Side-chain choices for a nanobody against mouse mucosal pentraxin

This site on mouse mucosal pentraxin mixes oily side chains on strands with polar and charged ones on loops. A binder must bury nonpolar surface while compensating any polar group that it strips of water. All structures and outcomes here come from computation, and none from experiment.

Target: QTDMKGKAFIFPQESSTAYVSLIPKVRKSLQNFTLCMKAFTDLTRPYSIFSYNTRTKDNEILLFVENIGEYMFYVGNLVAIFKAPTNLPDPVRICVNWESVSGIAEFWLNGKPLGRKGLNKGYTVGGDAMIIIGQEQDSFGGNFDAKQSFVGEIWDVSLWDHVVPLEKVSDSCNNGNLINWQALNYEDNGYVVIKPKLWP

Starting nanobody: EVQLVESGGGLVQAGGSLRLSCAASGFTFSEKSMGWYRQAPGKQRVVVASIWLNGSTTYPDSVKGRFTISRDNAKNTVYLQMNSLKPEDTAVYYCAKGLGQSKWGDHWGQGTQVTVSS

Residues are numbered sequentially along each chain, not by an antibody scheme. Each step makes substitutions in the incumbent, the best binder so far.

1. Is tryptophan 104 to aspartate, in CDR3, predicted to improve on the starting design? Result: No, it is a step backward. Trp104 only grazes target Arg45 and Asp145, yet the variant cannot be placed reliably. Lost bulk or a new negative charge near target acids may be responsible.

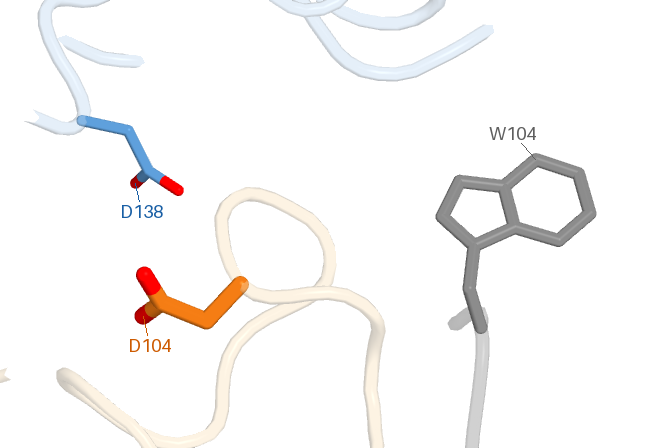
Tryptophan 104 to aspartate near target Asp138, with the old binder overlaid on the new pose (old side chain gray, new orange, target residues blue). Here and below, any dashes link polar atoms that lie close in one sampled model; a bond that most other predictions lack is treated as absent in the text.

2. Should tryptophan 52 to lysine, in CDR2, make binding worse? Result: Yes, predicted binding is worse. Trp52 lies against target Lys57, Gly76 and Asn77 and hydrogen-bonds to the Asp58 backbone. Lysine leaves the pose uncertain, perhaps because a flexible cation poorly replaces a ring beside target Lys57.

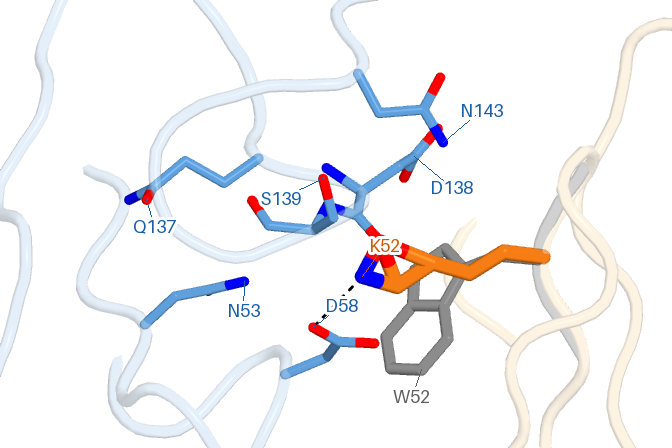
Tryptophan 52 to lysine, overlaid, with target Asp58, Asp138 and Asn143.

3. Do threonine 58 to lysine (CDR2) and serine 102 to histidine (CDR3) together cost affinity? Result: Yes, modelled affinity falls. Thr58 rests on target Leu78, while Ser102 skims target Glu66 and Gln148. No dependable pose emerges, and neither substitution can be blamed alone.

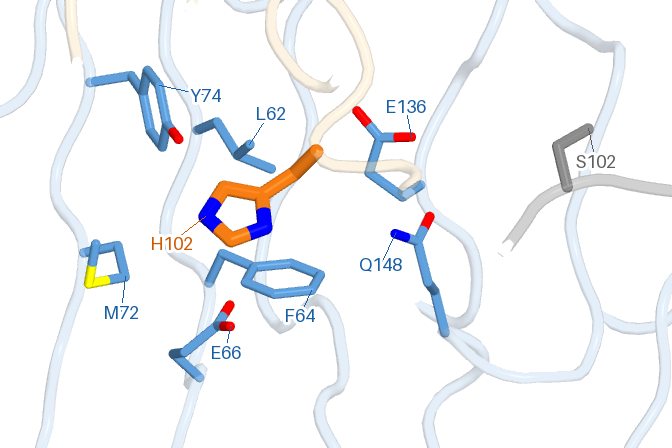
Serine 102 to histidine, overlaid, with target Phe64, Glu66 and Gln148.

4. Is tryptophan 52 to phenylalanine predicted to be an improvement? Result: Yes, and it becomes the incumbent. Phe52 gives up the hydrogen bond but still covers target Lys57, Gly76 and Asn77. Binder Thr58 now bonds to the target's Gly76 backbone and meets its Tyr123, suggesting that the smaller ring lets CDR2 settle closer.

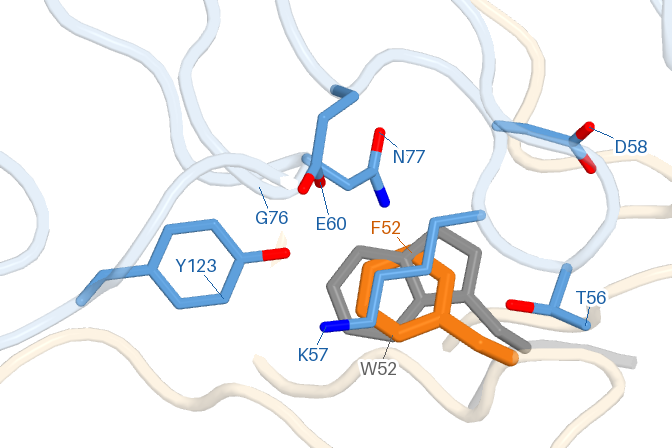
Tryptophan 52 to phenylalanine, with target Lys57, Gly76 and Asn77.

5. Should threonine 58 to asparagine weaken binding? Result: No, predicted binding is about the same, so Thr58 stays. Asn58 keeps threonine's contacts and adds a hydrogen bond to target Asn120, and the binder's framework gains packing. Binder Ser33 and Gln101 lose their bonds to target Asp58 and Asn59, which may cancel the gains.

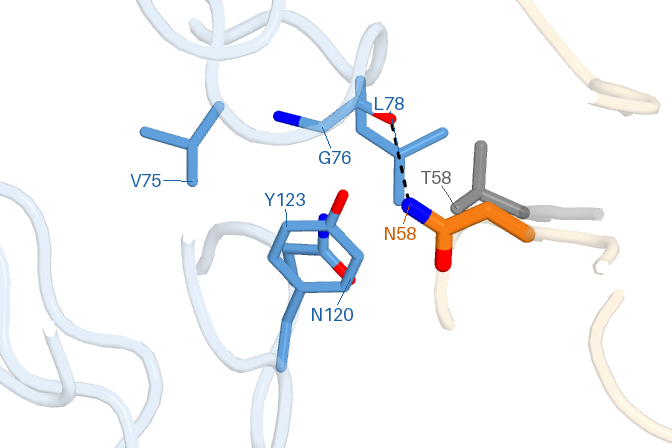
Threonine 58 to asparagine, with target Gly76, Leu78, Asn120 and Tyr123.

6. Does glutamine 101 to proline, in CDR3, lose affinity? Result: No, computed affinity is preserved, and the incumbent stands. Gln101 bonds to target Asn59 and leans on Tyr74. Proline contacts target Asn59, Leu62, Phe64, Tyr74 and Glu136, and its backbone bonds to target Gln148. The pose also changes, and the contacts do not explain why this broader fit brings no gain.

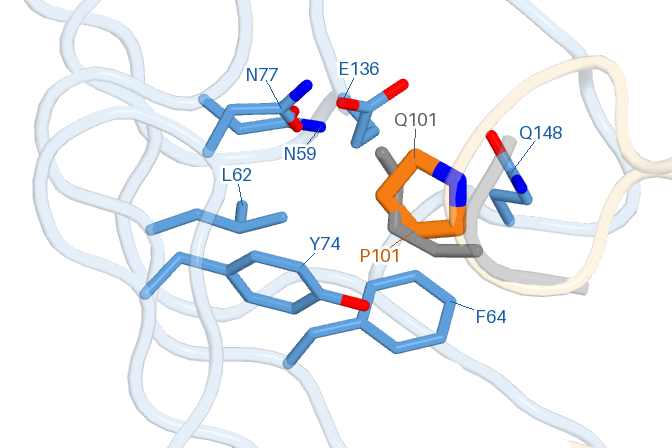
Glutamine 101 to proline, with target Leu62, Phe64 and Tyr74.

7. Is glycine 98 to asparagine, in CDR3, expected to beat the incumbent? Result: No, they are roughly equal, and Gly98 remains. Glycine hardly reaches target Asp138, whereas asparagine presses against it and bonds to its backbone. Binder Ser102 and Lys103 also engage target Glu66, but binder Ser33 loses its bond. The new polar contacts may only repay the cost of displacing water.

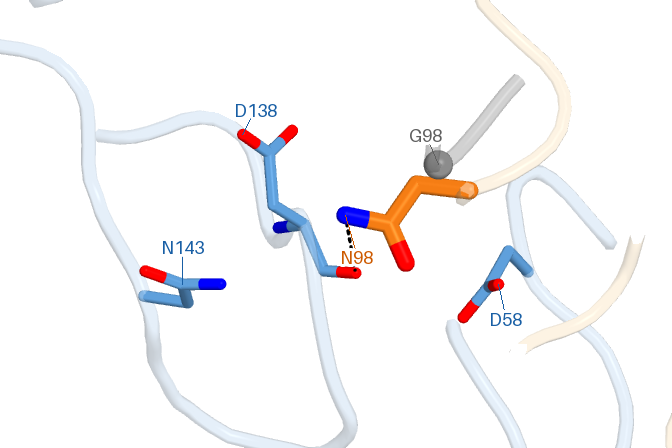
Glycine 98 to asparagine, with target Asp58, Asp138 and Asn143.

8. Should serine 102 to leucine bind worse than the incumbent? Result: Yes, it is predicted to. Serine brushes target Gln148, while leucine fits against both that residue and target Phe64. Binder Gly100 gains a backbone bond to target Asn77, but binder Ser33 and Gln101 lose their hydrogen bonds. The added bulk may unsettle the surrounding interface.

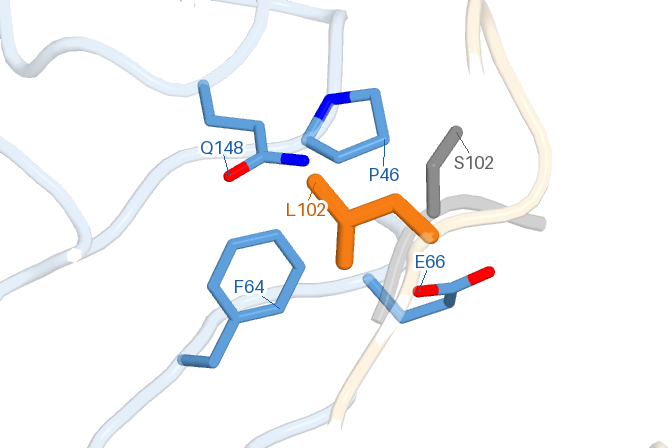
Serine 102 to leucine, with target Phe64, Glu66 and Gln148.

9. Does lysine 103 to glutamate, in CDR3, cost affinity? Result: Yes, the predicted loss is large. Lys103 has no persistent partner and the variant has no reliable pose, so contacts offer no explanation. Repulsion from target acids such as Glu66 and Asp138 is plausible.

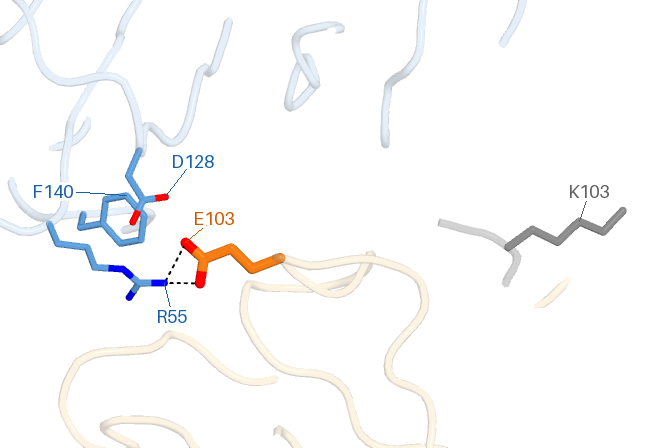
Lysine 103 to glutamate, overlaid, with target Arg55, Asp128 and Phe140.

10. Are asparagine 54 to aspartate (CDR2) and serine 102 to arginine together a predicted improvement? Result: Yes, and both are carried forward. Like asparagine, Asp54 touches and hydrogen-bonds to target Thr56. Arg102 merely skims target Asp145 and Gln148, and the bonds to target Asp58 and Asn59 disappear. Longer-range attraction, such as between Asp54 and target Arg55 or Lys57, might help, but this step isolates neither substitution.

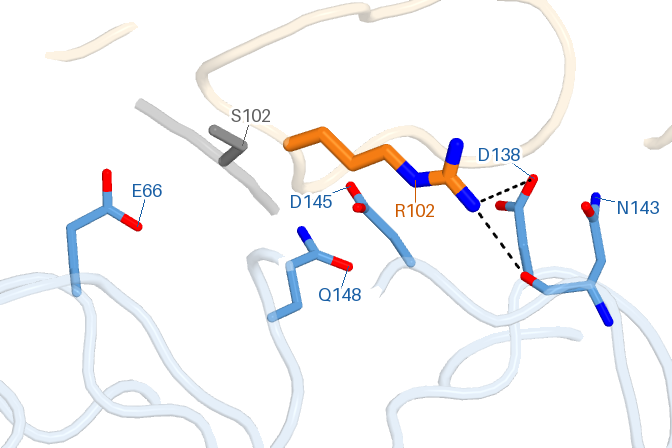
Serine 102 to arginine, with target Glu66, Asp145 and Gln148.

11. Should glutamine 101 to proline weaken binding in this incumbent? Result: No, predicted binding improves, and Pro101 is kept. Glutamine's hydrogen bond and packing at target Tyr74 give way to contact across target Leu62, Phe64 and Tyr74, and binder Ser33 regains target Asp58. The nonpolar ring appears to suit this patch, though step 6 shows that the benefit depends on the rest of the binder.

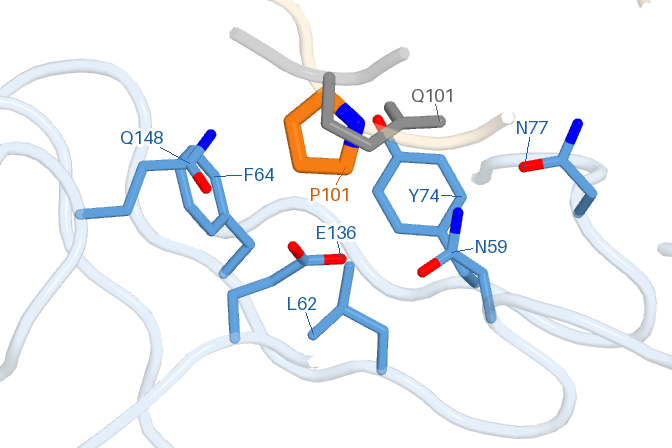
Glutamine 101 to proline, with target Asn59, Leu62, Phe64 and Tyr74.

12. Does threonine 58 to asparagine lose affinity in this setting? Result: No, modelled affinity holds level, and Thr58 stays. Asn58 retains target Gly76 and Leu78 but loses Tyr123. Binder Lys32 and Trp104 pick up target Asp138, while binder Phe52 leaves target Gly76, in what looks like an even trade.

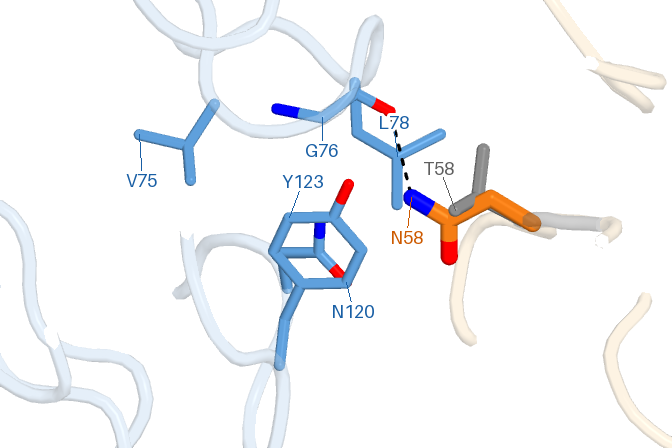
Threonine 58 to asparagine, with target Gly76, Leu78 and Tyr123.

13. Is aspartate 54 to tyrosine predicted to improve on the incumbent? Result: No, it is a large step backward. Asp54 bonds to target Thr56, whereas the tyrosine variant finds no convincing placement. The ring may be too big for this spot, and losing the charge may also matter.

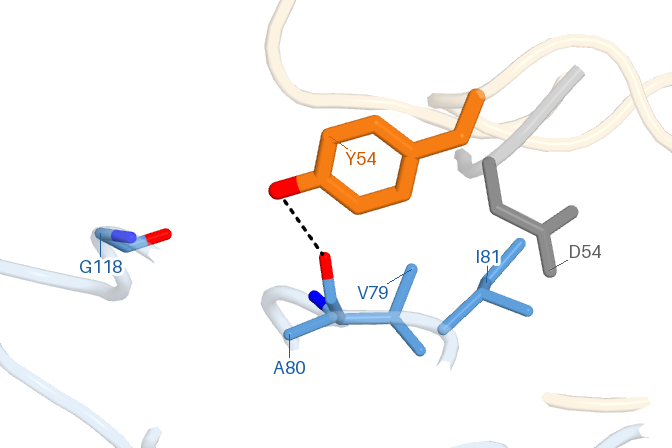
Aspartate 54 to tyrosine, overlaid, with target Val79, Ala80 and Ile81.

14. Should glycine 100 to leucine, in CDR3, make binding worse? Result: No, expected binding is about the same, and Gly100 remains. A backbone bond to target Asn77 is exchanged for packing against target Asp138. Binder Tyr37 takes up the bond to Asn77, but binder Pro101 leaves target Tyr74. These and other shifts seem to balance.

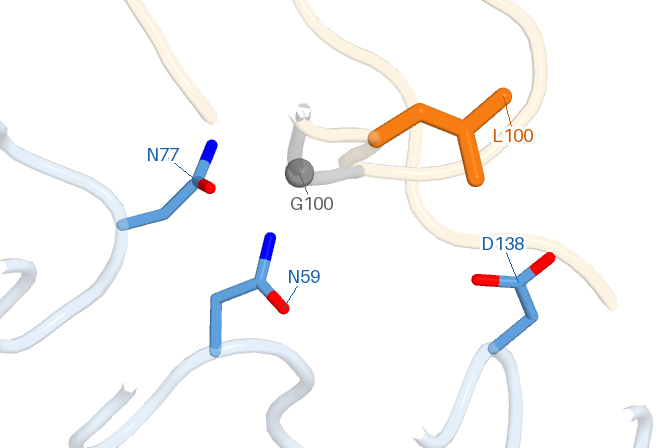
Glycine 100 to leucine, with target Asn59, Asn77 and Asp138.

15. Does arginine 102 to serine lose affinity? Result: No, it gains predicted affinity and is adopted. Arginine scarcely reaches target Glu66, whereas serine hydrogen-bonds to it and nestles against target Phe64 and Gln148. Beside binder Pro101, a small hydroxyl group apparently fits better than a long cation.

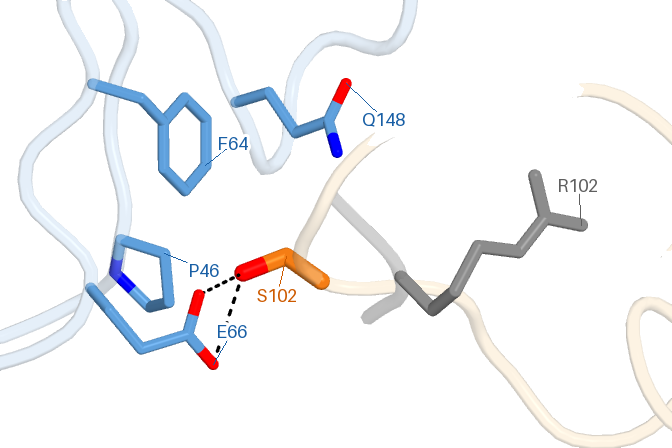
Arginine 102 to serine, with target Phe64, Glu66 and Gln148.

The best design overall: EVQLVESGGGLVQAGGSLRLSCAASGFTFSEKSMGWYRQAPGKQRVVVASIFLDGSTTYPDSVKGRFTISRDNAKNTVYLQMNSLKPEDTAVYYCAKGLGPSKWGDHWGQGTQVTVSS

It carries tryptophan 52 to phenylalanine, asparagine 54 to aspartate and glutamine 101 to proline, and it ranks far above the start, with a confidently predicted interface. Only Asp54 separates it from the step 6 variant, which suggests that aspartate contributes alongside Pro101.

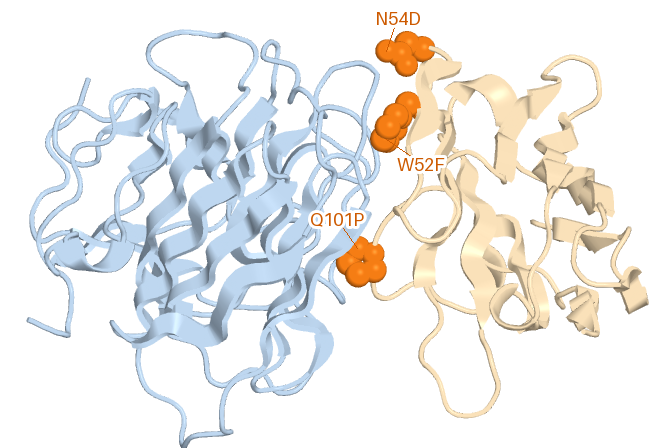
The final complex, with the target pale blue, the binder pale orange and side chains that differ from the start as orange spheres.

The predictions favor an interface carried mainly by CDR2 and CDR3. In CDR2, they favor a modest aromatic ring at 52 against target Lys57, Gly76 and Asn77, and aspartate at 54 for target Thr56. Threonine or asparagine at 58 serves to bond the target's Gly76 backbone. Binder Ser33 and Ser50 add bonds to target Asp58 and Asn77, and binder Leu53 and Leu99 add packing, though these four are untested.

In CDR3, the predictions favor proline at 101 over target Leu62, Phe64 and Tyr74, serine at 102 for target Glu66, and lysine at 103, which ends in a salt bridge with target Asp138. They disfavor acids at 103 and 104, lysine at 52, tyrosine at 54 and leucine at 102, and they give no reason to keep a substitution merely because it adds contacts.